Minibinder design against a 4a-hydroxytetrahydrobiopterin dehydratase

The starting design is a 92-residue helical minibinder that lies against the 4a-hydroxytetrahydrobiopterin dehydratase of a Moraxellaceae bacterium, mainly through its second and third helices. Nothing here has been made or assayed; structures and outcomes alike are computed.

Target sequence: MPVCQPLAADARALLEAEARTQLALHRLQGWQLLQEGNCWRLLKTYPTASFAQALALAQRIGWLAEHENHHPELTIAWGRCTVAWWTTRLNGLHENDFLMASATDEVLFSGRDLS

Starting design: HHHHHHDEEIIEAALEEMKRRFGGGGADPELEEEARRALREYRRAKMQLKELMKKDQDEYSPEEMAQYMEALNALMESDALLDAIEMRLAAQ

This is the structural model for those sequences.
């Protein structure tokens, strides 16, 4: 089932306070709100033990992004992988970005259901 | 004892699902045991990571960071092994 919902025709970017409410609602740990120009973005840095591990994590997030047709900015460096979500059409944040953040945390688990 | 028994039931169910999805119909006990070991490690690492990720990694102690790194490595290694096992099952 898709994580993201279609954007409503009248969708608009969340205000900062609304974005902070979304962080709390989704219980997102380690995710930060950062503003670049006029665009709020939702970011998390995942520590890794190597560059290869950071690349592997980024590839898993890439598959999630392709499945949802909603794509992040990924930054890979030795020992870390940083993911930034925002909605380009809105030049800011939408609830989908928080759903994608939650799904990103789950991508570490490769979708294997061992519960 | 109940937790150990329940854990093994989960592993066996996952193995049977892998065999259903990827297996070619042949039996390979050695490959199945490799799969069980990888599944146990994957599950152990996943559970540990989920617990650690309940808080911000900026708040981790050095011990918690080491546990995170170990669990992340174990999860990714076991997942890669499981992918390889699935390809071997499909090739039967």
């Amino acid at each position: 089932m898709p994580v993201c919902q279609p954007l409503a025709a009248d969708a608009r970017a969340l205000l900062e306070a609304e974005a902070r409410t979304q962080l709390a609602l989704h219980r997102l740990q380690g995710w930060q709100l950062l503003q670049e120009g006029n665009c709020w973005r939702l970011l998390k840095t995942y520590p890794t033990a190597s560059f290869a591990q950071a690349l592997a994590l980024a590839q898993r997030i890439g598959w999630l992004a392709e499945h949802e047709n909603h794509h992040p900015e990924l930054t890979i460096a030795w020992g870390r992988c940083t993911v930034a979500w925002w909605t380009t059409r809105l030049n800011g944040l939408h609830e989908n970005d928080f759903l994608m953040a939650s799904a990103t945390d789950e991508v570490l688990f490769s979708g294997r259901d061992l519960s | 004892h109940h937790h150990h028994h329940h854990d093994e039931e989960i592993i066996e169910a996952a193995l049977e699902e892998m065999k259903r999805r990827f297996g070619g119909g042949g039996a390979d006990p050695e490959l199945e045991e490799e799969a069980r070991r990888a599944l146990r490690e994957y599950r152990r690492a996943k559970m540990q990571l989920k617990e650690l990720m309940k808080k911000d990694q900026d708040e981790y102690s050095p011990e918690e960071m080491a546990q995170y790194m170990e669990a992340l490595n174990a999860l990714m290694e076991s997942d890669a092994l499981l992918d390889a096992i699935e390809m071997r099952l499909a090739a039967q």

Helix 2 gathers Y42, K46, L49 and K50 around target F109, while I10, L39, Y42 and R43 meet L114 in the target's tail. Helix 3 runs from target P47, past target Q53, to target R112, which forms salt bridges with D79, D83 and E86. Residues belong to the binder unless marked as the target's.

1. When K50L and N73M are applied, binding should weaken. L50 rests on target F109 as the lysine does, and position 73 still only grazes target Q53, so the added hydrophobicity finds no new partner. Elsewhere I10 slips off target S115, but the contacts offer no clear explanation. The starting sequence remains the working design.

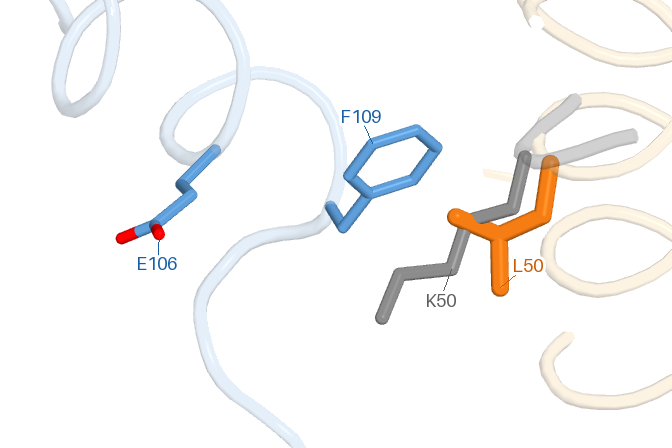
K50L beside target E106 and F109, with the old side chain gray, the new one orange and target residues blue. These views use one predicted model apiece and draw its polar contacts as dashes; some don't hold up in repeat predictions, and the text doesn't count them.

2. For I10M with Q57R, the predicted outcome is a loss of affinity. M10 keeps the isoleucine's partners. R57 reaches beyond target P47 to target K44, T45 and Y46, but placing its positive charge beside that lysine may cost more than the packing returns. Y68 also loses its hydrogen bond to the target P47 backbone. Neither substitution is kept.

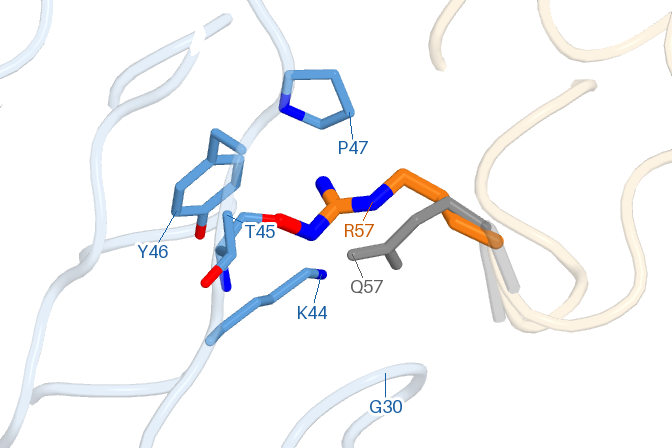
Q57R with target G30, K44, T45, Y46 and P47.

3. The R43K and M76A candidate is expected to bind less well. In the working design, R43 hydrogen-bonds to the backbone of target L114 and M76 lies against target Q53 and A56. Shorter side chains could sacrifice either interaction, but this candidate cannot be placed reliably, so the cause stays open. It is set aside.

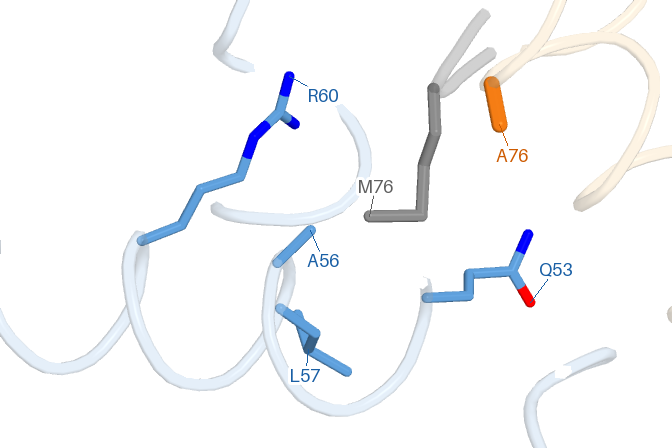
M76A with target Q53, A56, L57 and R60.

4. Combining A14I, Y42W and M76W probably impairs binding. W76 spreads onto target L57 and R60, but W42 only brushes target F109, giving up the tyrosine's hold on target R112 and L114. I10, I14 and L39 are also out of touch with target L114, suggesting that extra bulk dislodges the tail. The working design stands.

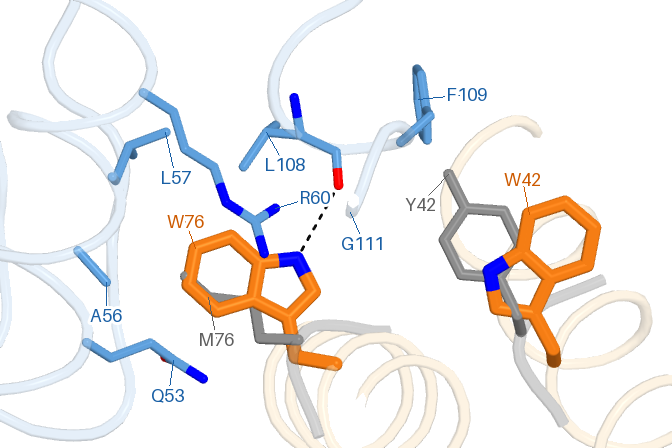
M76W and Y42W among target Q53, A56, L57, R60, L108, F109 and G111.

5. Following D56N and M69L, the modelled complex shows improved binding. N56 still touches target G30, now without a charge, and L69 covers target P47 and T48 as the methionine does. D79 gains a backbone hydrogen bond with target R112. Leucine may offer similar packing with less flexibility to lose, though neither substitution is tested alone. Both enter the working design.

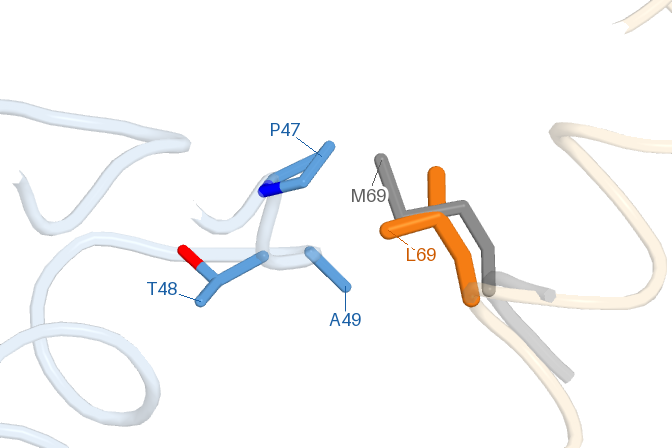
M69L against target P47, T48 and A49.

6. The outcome of Q57L with L82Y is a large predicted loss of binding. Q57 hydrogen-bonds to the target T45 backbone, which a leucine side chain cannot do, and L82 leans on target R112, where a ring may fit poorly. No dependable bound structure emerges to test either idea, and both substitutions are dropped.

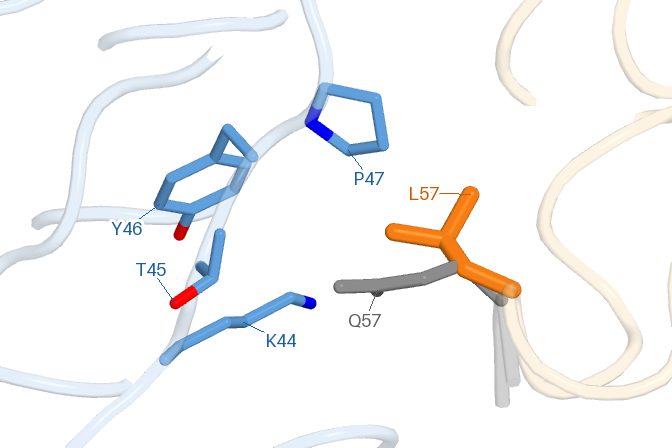
Q57L beside target K44, T45, Y46 and P47.

7. With D83N and A84I in place, the hold on the target should weaken. The salt bridge from position 83 to target R112 becomes a neutral hydrogen bond, and D79 loses its backbone bond with that arginine. Position 84 has no lasting target contact either way, making the missing charge the likelier cause. Neither change carries forward.

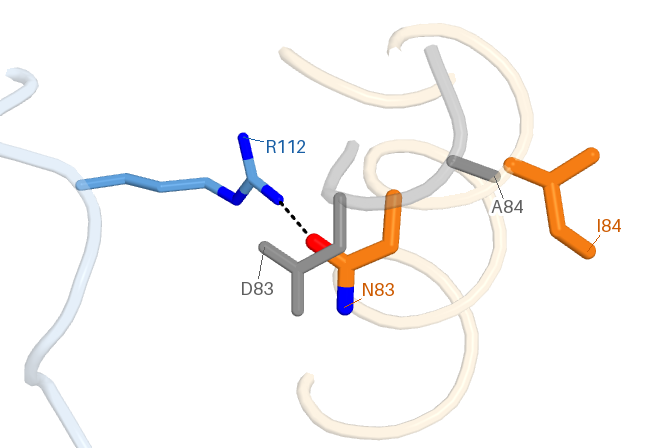
D83N and A84I near target R112.

8. For Y42F with Q57A, the prediction is a gain of affinity. Each gives up a hydrogen bond to the target backbone, at target F109 and T45 respectively. F42, however, nestles against target F109, R112 and L114, A57 retains target P47, and L69 extends to target A49. Better nonpolar fit plausibly outweighs the lost bonds. The pair joins the working design.

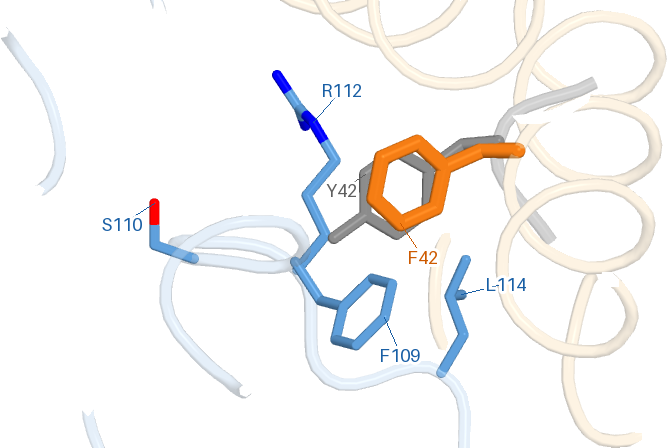
Y42F among target F109, S110, R112 and L114.

9. As for the K50E, K55R and M76E candidate, it is predicted to bind about the same. E50 still lies on target F109, and position 55 remains peripheral. E76 trades packing on target A56 for a hydrogen bond to target Q53, while the D79 salt bridge to target R60 and the Y68 hydrogen bond disappear. Gains and losses may cancel, and the working design is unchanged.

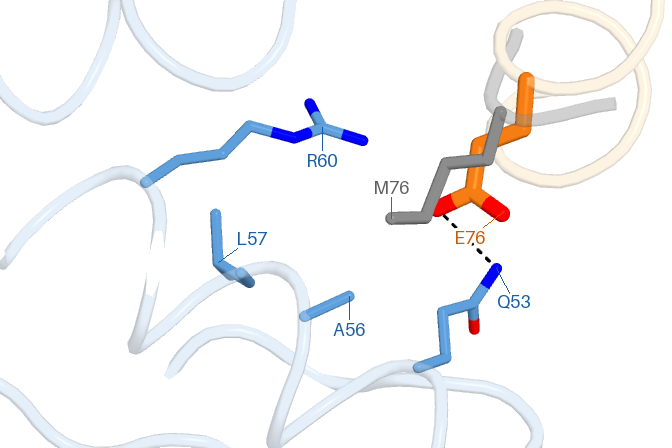
M76E with target Q53, A56, L57 and R60.

10. L49V together with Y68L probably impairs binding severely. V49 still reaches target F109, and L68 touches target P47 but cannot make the tyrosine's hydrogen bond to its backbone. R43, L72 and L75 also lose packing, so the smaller side chains may let both helices settle differently. The candidate is discarded.

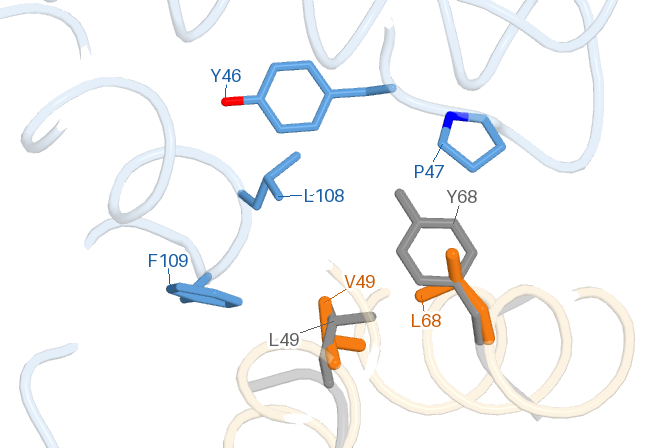
Y68L and L49V with target Y46, P47, L108 and F109.

11. After I11V, D28P and K50E, computed binding is essentially unchanged. Positions 11 and 28 make no sustained contact before or after, and E50 keeps target F109. Charge reversal at 50 again looks tolerable, perhaps because the aliphatic stem does the packing. The working design stays as it is.

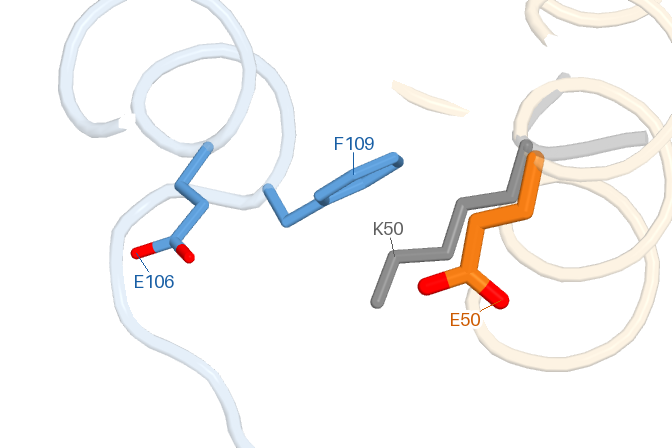
K50E beside target E106 and F109.

12. The expected result of A57M, D58K and Y68K is a steep loss of binding. A57 and Y68 both sit on target P47 in the working design, while D58 skims target Q32. Losing the tyrosine's ring and hydroxyl is a plausible cause, but the candidate has no trustworthy pose to inspect. None of these is retained.

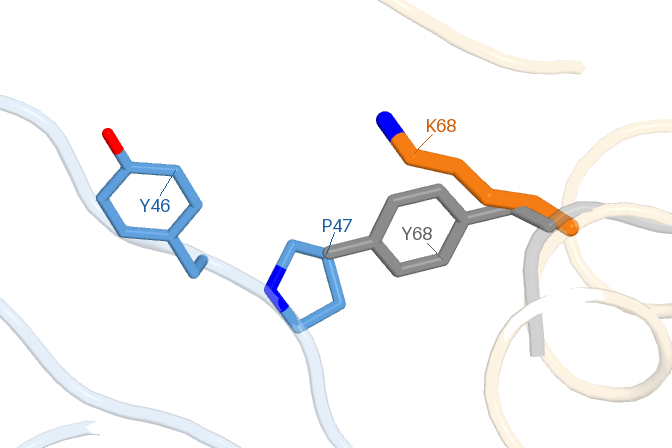
Y68K near target Y46 and P47, with the candidate laid onto the earlier design's pose.

13. When R43F and K55S are introduced, binding should fall sharply. R43 both touches target L114 and hydrogen-bonds to its backbone, whereas F43 lies against target R112 instead. I10, L39 and F42 all lose target L114 too. Since S55 gives up only a glancing contact with target Q29, release of the tail is the likelier explanation. Both are rejected.

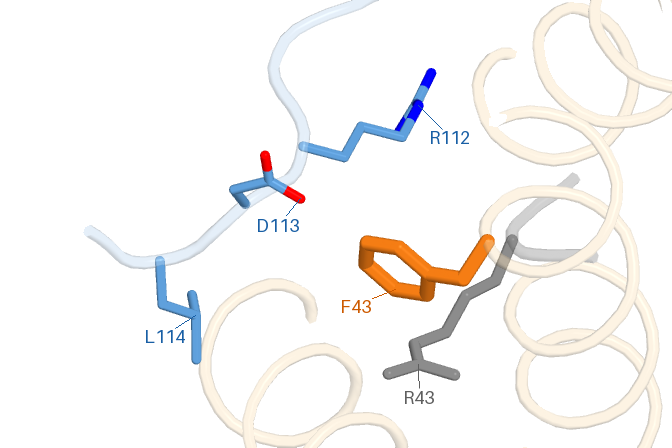
R43F with target R112, D113 and L114.

14. For L72F with D79M, the predicted outcome is a large loss of affinity. F72 keeps target T48 and Q53 and adds target L108. M79 touches target R60 and L108, but forfeits the aspartate's salt bridges to target R60 and R112. Removing an acid between arginines seems the more damaging change, although it is not isolated. Neither is adopted.

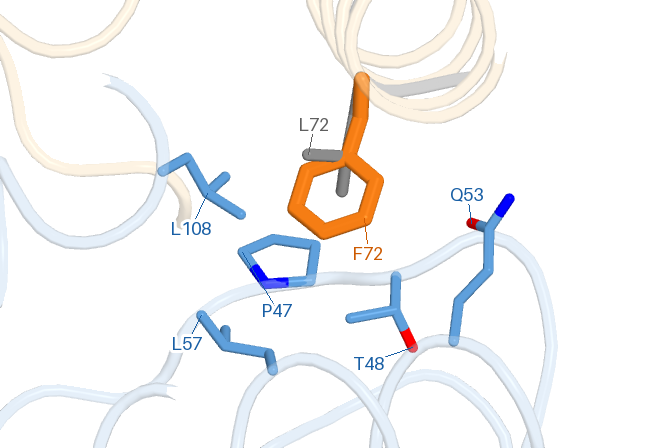
L72F among target P47, T48, Q53, L57 and L108.

15. The candidate carrying Q48I, L72Y and M76E is predicted to bind better. I48, like the glutamine, stays clear of the target. Y72 exchanges target T48 for target L108, and E76 hydrogen-bonds to target Q53, though D79 loses its bridge to target R60. M76E also appears in a neutral combination, so the gain may depend on its companions. All three pass into the working design.

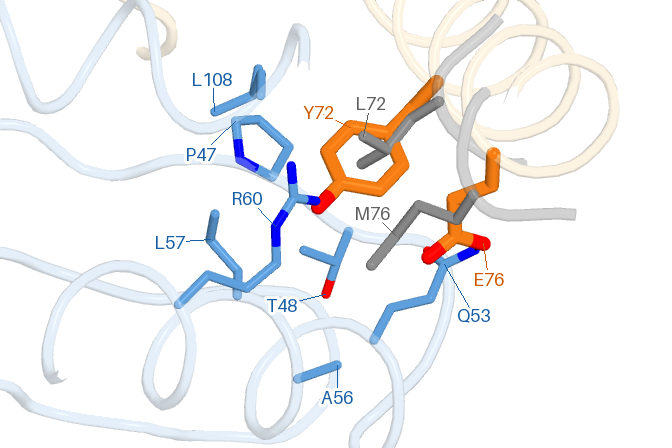
L72Y and M76E with target P47, T48, Q53, A56, L57, R60 and L108.

16. N56P with L82F probably weakens binding. P56 keeps target Q32 and adds target G30, but F82 abandons the leucine's contact with target R112. F42 also leaves that arginine, and I10 and L39 leave target L114. As with L82Y, a ring here may suit the target's tail poorly. The working design is retained.

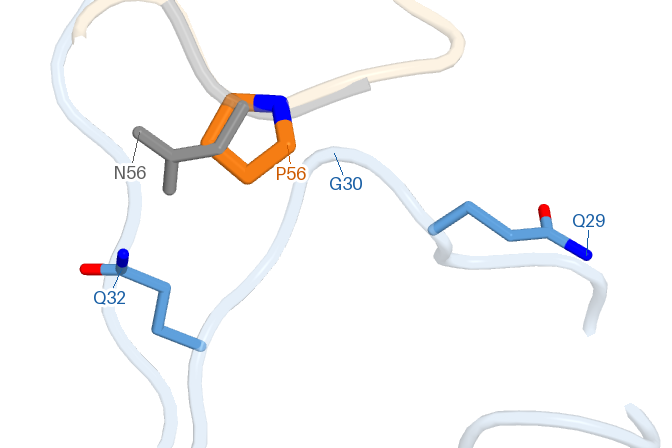
N56P near target Q29, G30 and Q32.

The best design overall is candidate 15, which carries Y42F, Q48I, D56N, Q57A, M69L, L72Y and M76E. It is predicted to bind far better than the start, with a confidently modelled interface.

Final design: HHHHHHDEEIIEAALEEMKRRFGGGGADPELEEEARRALREFRRAKMILKELMKKNADEYSPEEMAQYLEAYNALEESDALLDAIEMRLAAQ

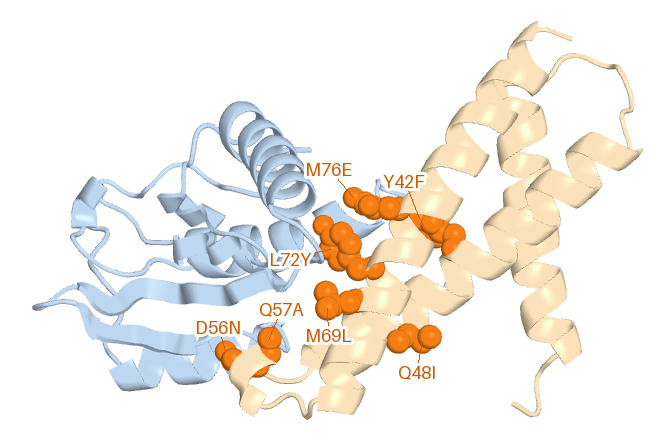
The whole final complex, with the target pale blue, the binder pale orange and side chains that differ from the start as orange spheres.

The predictions favor a binder that holds the target's C-terminal stretch closely. Target L114 wants a nonpolar cradle from I10, A14, L39 and F42, with R43 bonding to its backbone. Target F109 rests among F42, K46, L49, K50 and L75, where the charge at 50 appears to matter little. Target R112 is best served by acids at 79, 83 and 86, with leucine at 82. Further along, the favored arrangement puts a small A57, leucine at 69 and a hydrogen-bonding Y68 around target P47, and Y72 and E76 at target Q53.

Because the substitutions come in groups, the cautions are inferences. The predictions argue against neutralizing 79 or 83, replacing R43 or Y68, and placing tryptophan at 42, aromatic rings at 82, or large hydrophobic or positive side chains at 57. Added local packing is not expected to pay when the target's tail comes loose.